Mutations in a minibinder directed at a Weeksellaceae tetratricopeptide repeat protein

Target, a tetratricopeptide repeat protein from Weeksellaceae: MIIEDNNQKNRIEKQIDQIEKKGLEYFNNNDFENAIKVYEKLKTINDGGSNNTITKISYIKLGISYLAINKIAEACESFKKAGDLTDFSVRNYLINFCSKK

Starting minibinder, 94 residues: SKEFEEELAKTVRKIMAILLKVQVQNGGKFDESAFKKSAKKAFGDNSDKIKELLRKLIKLMEDDDYREFFDDLGLDDENAKDFKKILKAALDAI

Structure prediction before any mutation:
């Protein structure tokens, strides 16, 4: 019971690490459609629990991947969930781009 | 035509995605060599067509008739000059 909760938490963290590693491989290779499929699996892990397992950086990678395949609404939703974007020149493009929706 | 303008828009969005990707991977800093490598990998299979689209984009960014088109893509007067340099870097890489 309590011991099994710790073991299940460790399995979930390992599963998240494997998903993030595989997603990063696709993302780095510009395989944005497969990166999306892999990173979207993180959302299914959160649905049954109280923890938010999707990091800011994973939401940014989802947004980049959606943008690259012209899924604009999904890209902008992902960037919104990432929260405050870091301060770099692409932020200004994204603010203008997503605010016209 | 509408179809041609959509191809231009798709090209701009993909360049923005690659640009953001490279900045995320480099602590928020732009790395031109990494950007060129990523652009070559992303566009290499369609390089002749993409080269023509990039050349057209660079020319149209100086055309006042296309100001609203680029503004709708998030390219205002302040950031468009830097983005044109990014388009030239991509063109050089592919």
């Amino acid at each position: 019971m309590i011991i099994e909760d710790n073991n299940q938490k460790n399995r979930i963290e390992k599963q998240i690490d494997q998903i993030e590693k595989k997603g990063l491989e696709y993302f780095n290779n510009n395989d944005f459609e497969n990166a999306i499929k892999v990173y979207e699996k993180l959302k299914t892990i959160n649905d049954g629990g109280s923890n938010n397992t999707i990091t800011k950086i994973s939401y940014i990678k989802l947004g980049i991947s959606y943008l690259a395949i012209n899924k604009i609404a999904e890209a902008c939703e992902s960037f919104k969930k990432a929260g405050d974007l870091t301060d770099f020149s692409v932020r200004n493009y994204l603010i203008n781009f997503c605010s016209k929706k | 035509s509408k179809e041609f303008e959509e191809e231009l828009a798709k090209t701009v969005r993909k360049i923005m995605a690659i640009l953001l990707k490279v900045q995320v991977q480099n602590g928020g800093k732009f790395d031109e060599s990494a950007f060129k490598k990523s652009a070559k990998k992303a566009f290499g299979d369609n390089s002749d067509k993409i080269k023509e689209l990039l050349r057209k984009l660079i020319k149209l960014m100086e055309d006042d008739d296309y100001r609203e088109f680029f503004d709708d893509l998030g390219l205002d007067d302040e950031n468009a000059k830097d983005f044109k340099k990014i388009l030239k870097a991509a063109l050089d890489a592919i």

The target site comprised hydrophobic helical residues, including F27, F32, I64, L67, Y93 and F97, together with asparagines 28 to 30 and a loop bearing F88, S89 and V90. The binder engaged it mainly through helix 1. All complexes were modelled, and all binding outcomes were predicted from those models rather than measured. Mutations were made in the binder, each time in the best design so far, termed the parent sequence.

Trial 1. Binding was assessed for R to M at position 13; the variant was predicted to bind less strongly than the parent sequence. Methionine preserved this helix 1 position's packing against target L67, I72 and F97 but lost the hydrogen bond to target N70, suggesting that arginine's polar tip mattered.

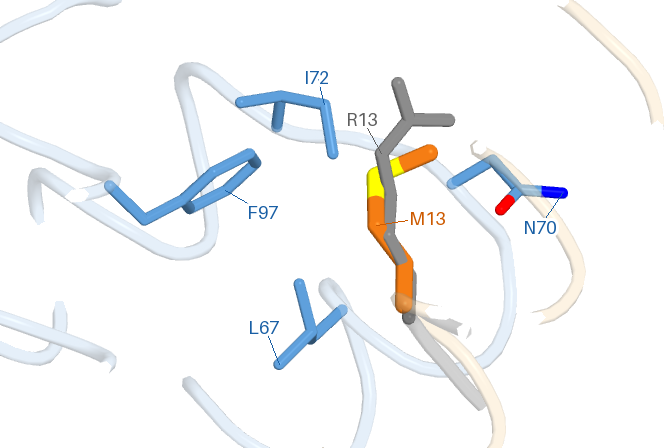
R to M at position 13, with the old side chain gray, the new one orange, and target L67, N70, I72 and F97 blue. Dashes in these pictures mark polar contacts in a single prediction; only those that persist from model to model count as bonds in the text.

Trial 2. With Q to N at position 25, D to S at 72 and D to N at 76, the modelled complex remained about as stable as before. Hydrogen bonds to target N28, Y93 and N96 and a salt bridge to target K100 disappeared, so these links seemed dispensable. The parent sequence was retained.

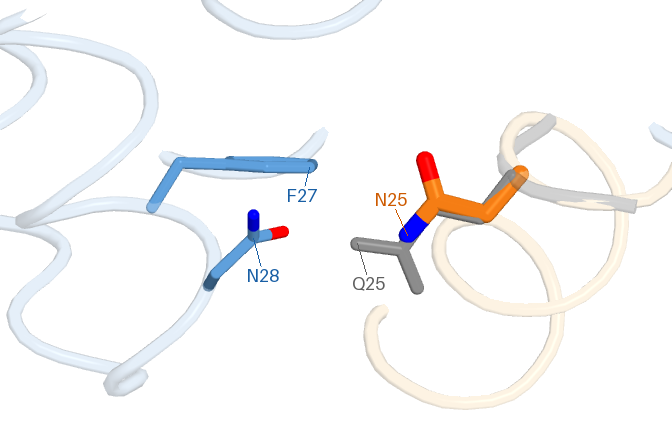
Q to N at position 25, with target F27 and N28.

Trial 3. Introducing N to E at position 79 lowered predicted binding. This loop residue exchanged packing and a backbone hydrogen bond with target Y93 for contact with target N92, and binder D76 lost its bond to target N96. Both bonds had vanished harmlessly in trial 2, so their loss alone did not explain the decline.

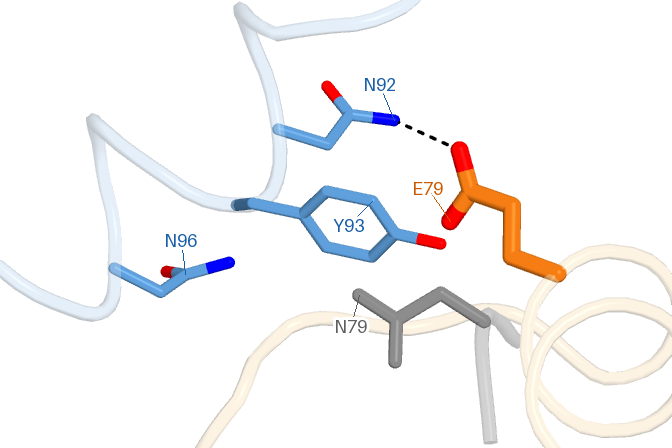
N to E at position 79, with target N92, Y93 and N96.

Trial 4. The variant carrying K to A at position 21 was predicted to bind about as strongly as the parent sequence, which was kept. Lysine had hydrogen-bonded to target N30 and the backbone of target F27 and N28, whereas alanine merely rested against F27. That network apparently contributed little net stability.

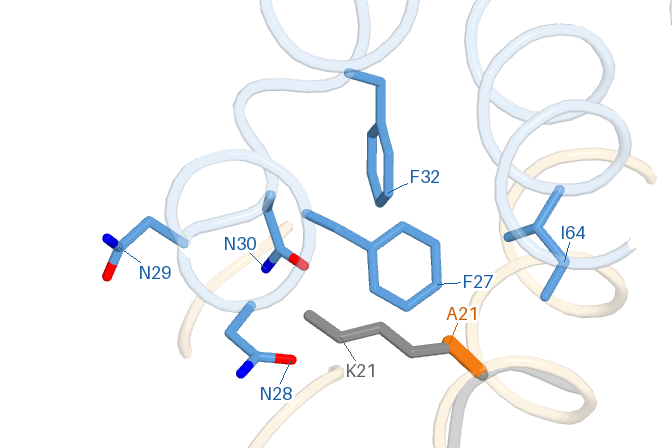
K to A at position 21, with target F27, N28, N29, N30, F32 and I64.

Trial 5. After mutation of D to Y at position 72, the complex's predicted strength was essentially unchanged, and aspartate was retained. A salt bridge from helix 4 to target K100 gave way to a glancing contact, again suggesting that this charge pair was expendable.

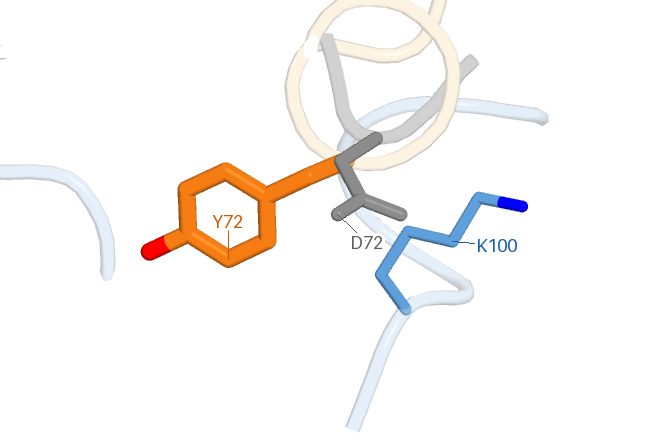
D to Y at position 72, with target K100.

Trial 6. Introducing Q to E at position 23 left predicted binding intact, without displacing the parent sequence. Glutamate kept the hydrogen bond to target S89, added one to its backbone, and lay against target F88 and S89 instead of V90. Either polar side chain seemed to suit this target loop.

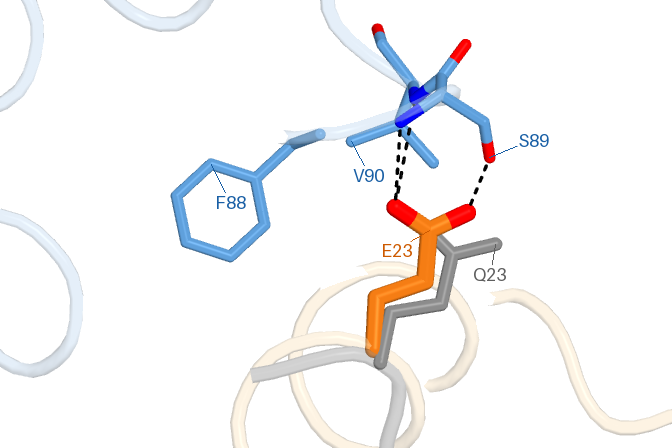
Q to E at position 23, with target F88, S89 and V90.

Trial 7. When K to N at position 41 was assessed, the variant was predicted to bind more strongly than the parent sequence. Lysine had contacted and hydrogen-bonded to target N29. The shorter asparagine bonded to target N30, which binder A42 now also touched, possibly reflecting a closer seating of helix 2. The mutation was carried forward.

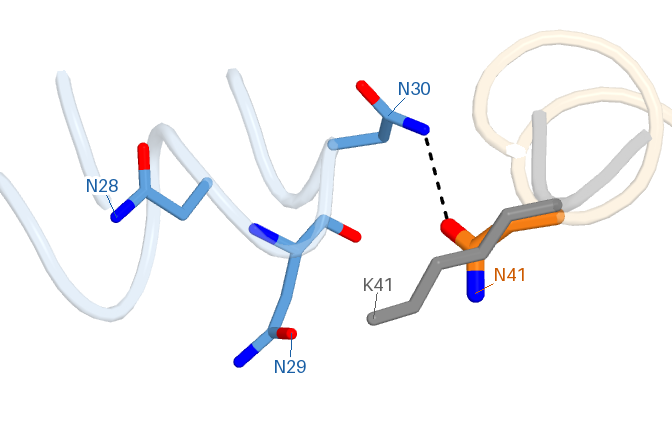
K to N at position 41, with target N28, N29 and N30.

Trial 8. Owing to K to R at position 10, Q to M at 23 and A to D at 42, the modelled complex weakened. Arginine still met target N70, methionine shifted packing from target V90 to S89, and aspartate added a hydrogen bond to target N30. Helix 1 lost contacts with target F27, F32 and I64, but no single mutation could be blamed.

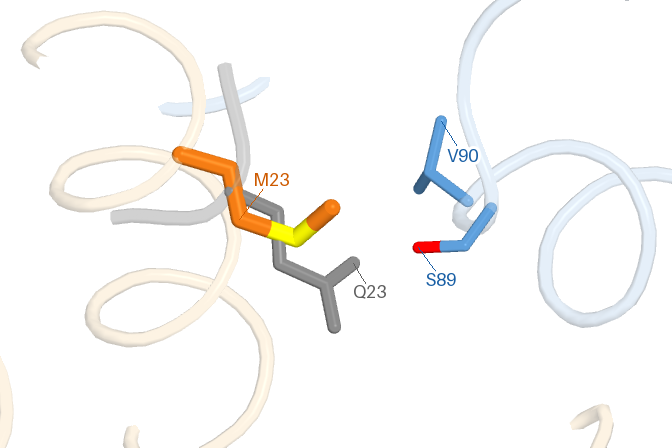
Q to M at position 23, with target S89 and V90.

Trial 9. Introducing A to L at position 42, D to S at 76 and N to W at 79 left expected binding about the same, and none was adopted. Leucine stayed against target N30, serine lost the hydrogen bond to target N96, and tryptophan lay on target S89 and V90 rather than Y93. The new packing may have offset the losses.

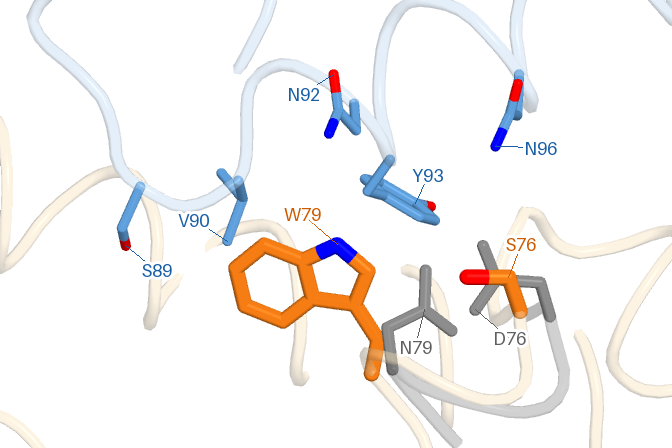
N to W at position 79 and D to S at 76, with target S89, V90, N92, Y93 and N96.

Trial 10. A variant combining K to R at position 10, V to S at 24 and F to Y at 83 was predicted to bind more strongly than the parent sequence. Arginine and serine maintained contact with target N70 and F88, respectively, while tyrosine only grazed target Y93 and N96. Binder L20 and Q23 shifted from target V90 to F88, and binder G28 formed a hydrogen bond with target S89, backbone to backbone. This refitting plausibly explained the gain, although no mutation was tested alone. All three were carried forward.

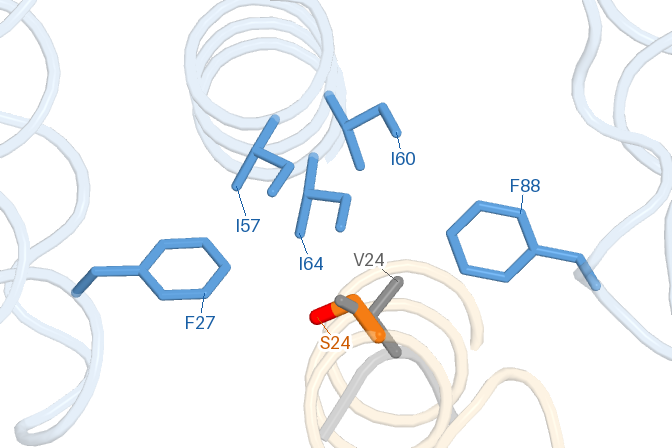
V to S at position 24, with target F27, I57, I60, I64 and F88.

Trial 11. Owing to A to Y at position 17, L to T at 19 and L to F at 73, the complex was predicted to weaken greatly. Tyrosine reached target F32 but lost alanine's contact with target I64; threonine stayed on target V90, and phenylalanine engaged target Y93 and F97. Bulk at position 17 may have unseated helix 1, though its effect was not isolated.

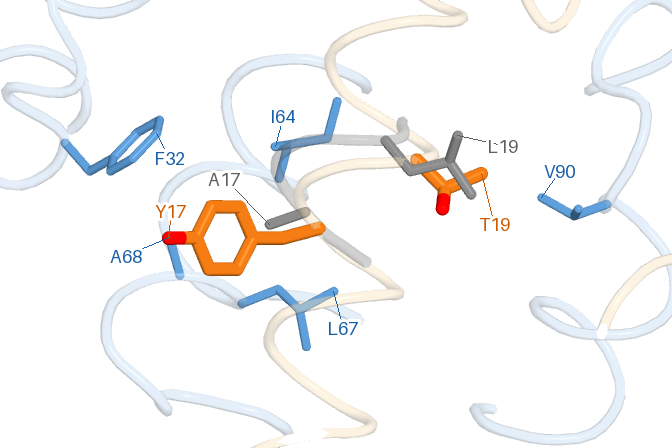
A to Y at position 17 and L to T at 19, with target F32, I64, L67, A68 and V90.

Trial 12. Introducing K to W at position 14, I to L at 18 and N to Q at 79 sharply lowered predicted binding. These previously marginal positions now packed against target A68, F32 and N92, respectively. The contacts offered no explanation for the decline.

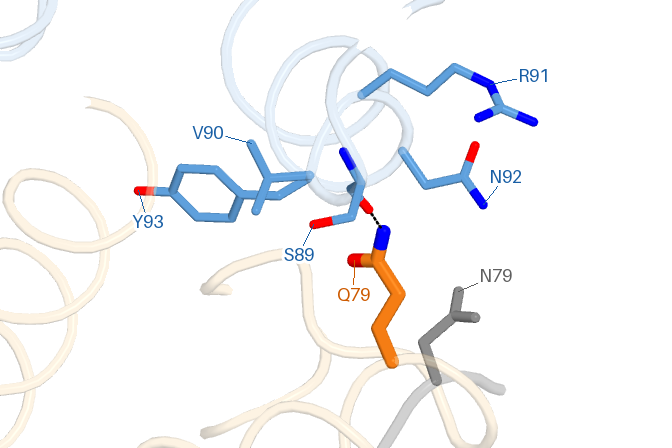
N to Q at position 79, with target S89, V90, R91, N92 and Y93.

Trial 13. Binding was assessed for I to M at position 18, Q to L at 23 and G to A at 27; it was predicted to be far weaker than for the parent sequence. Methionine reached target F32, and alanine made no lasting contact. Leucine could not reproduce glutamine's hydrogen bond to target S89, and binder G28 also lost its bond there, suggesting a poorer hold on that loop.

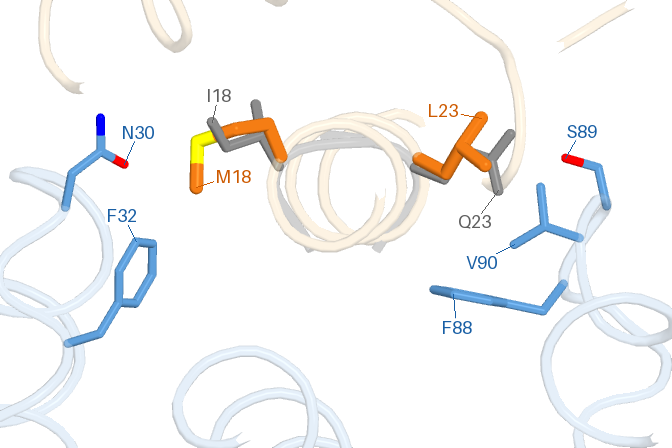
Q to L at position 23 and I to M at 18, with target N30, F32, F88, S89 and V90.

Trial 14. With A to V at position 17, L to Y at 20 and L to M at 75, the modelled complex weakened greatly. Valine lost contact with target I64, and methionine with target Y93. Tyrosine left target F88 while adding L67, V90 and Y93. The enlarged residues at 17 and 20 may have crowded the hydrophobic centre, but individual effects were unresolved.

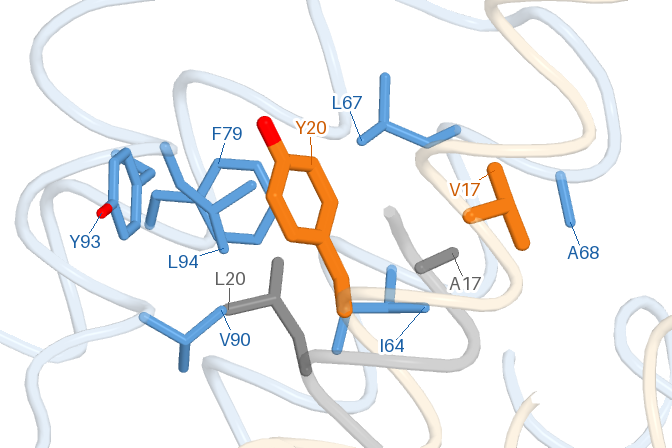
L to Y at position 20 and A to V at 17, with target I64, L67, A68, F79, V90, Y93 and L94.

Trial 15. Introducing R to I at position 13, A to E at 17 and L to S at 20 severely lowered predicted binding, and the variant could not be placed reliably on the target. The original residues had covered target I64, L67, F88, L94 and F97, among others. Presenting a charge and a small polar group to this nonpolar surface was probably unfavorable.

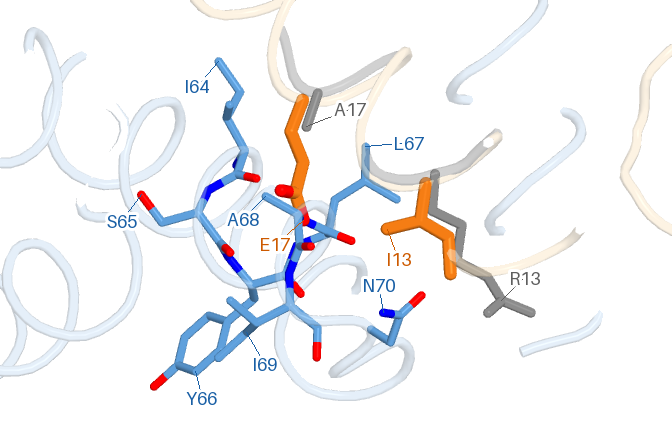
R to I at position 13 and A to E at 17, overlaid on the parent's pose, with target I64 through N70.

Trial 16. The variant with K to M at position 21 was predicted to bind less strongly than the parent sequence. Methionine traded lysine's hydrogen bonds for packing among target L24, F27, K61 and I64, while binder S38 and N41 lost their bonds to target N30. Because alanine had been tolerated in an earlier parent, disturbance of helix 2 seemed a likelier cause than the loss of lysine's own bonds.

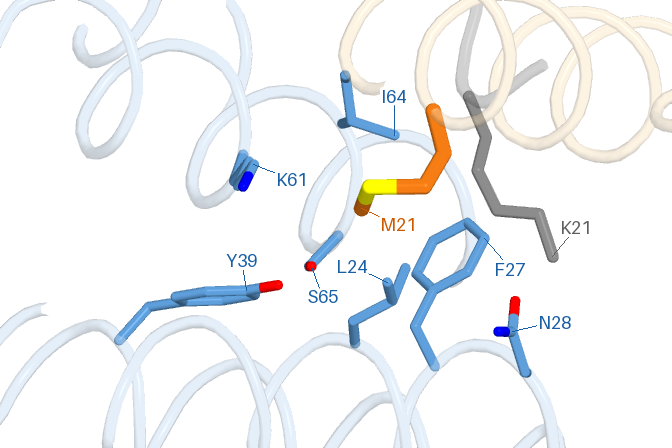
K to M at position 21, with target L24, F27, N28, Y39, K61, I64 and S65.

The best design overall arose in trial 10 and carried K to R at position 10, V to S at 24, K to N at 41 and F to Y at 83.

Final sequence: SKEFEEELARTVRKIMAILLKVQSQNGGKFDESAFKKSAKNAFGDNSDKIKELLRKLIKLMEDDDYREFFDDLGLDDENAKDYKKILKAALDAI

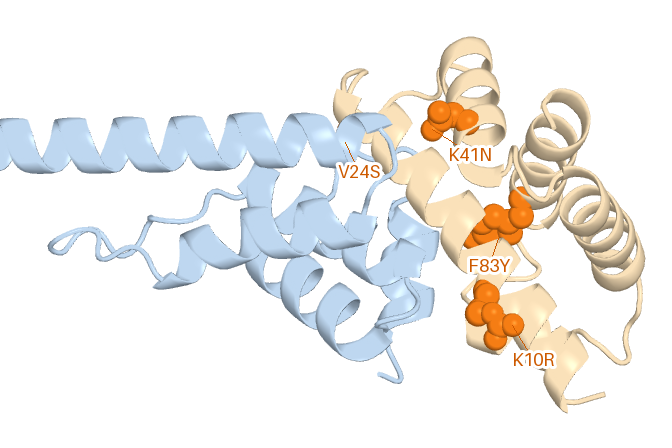
The final complex, with the target pale blue, the binder pale orange and side chains differing from the start as orange spheres.

Overall, the predictions favored a binder whose helix 1 fitted the target's hydrophobic surface, with arginine at position 13 for packing and hydrogen bonding, a small alanine at 17 and an aliphatic leucine at 20. Around this centre, they favored asparagine at 41 facing target N30, and a polar residue at 23 bonding to target S89 alongside the binder's G28 backbone. Binder R10, S24 and Y83 were supported only as a set, while the polar contacts at 25, 72 and 76 appeared optional. The predictions disfavored methionine at 13 or 21 and glutamate at 79. On the evidence of combined mutations only, they also argued against larger residues at 17, tyrosine or serine at 20, and nonpolar residues at 23.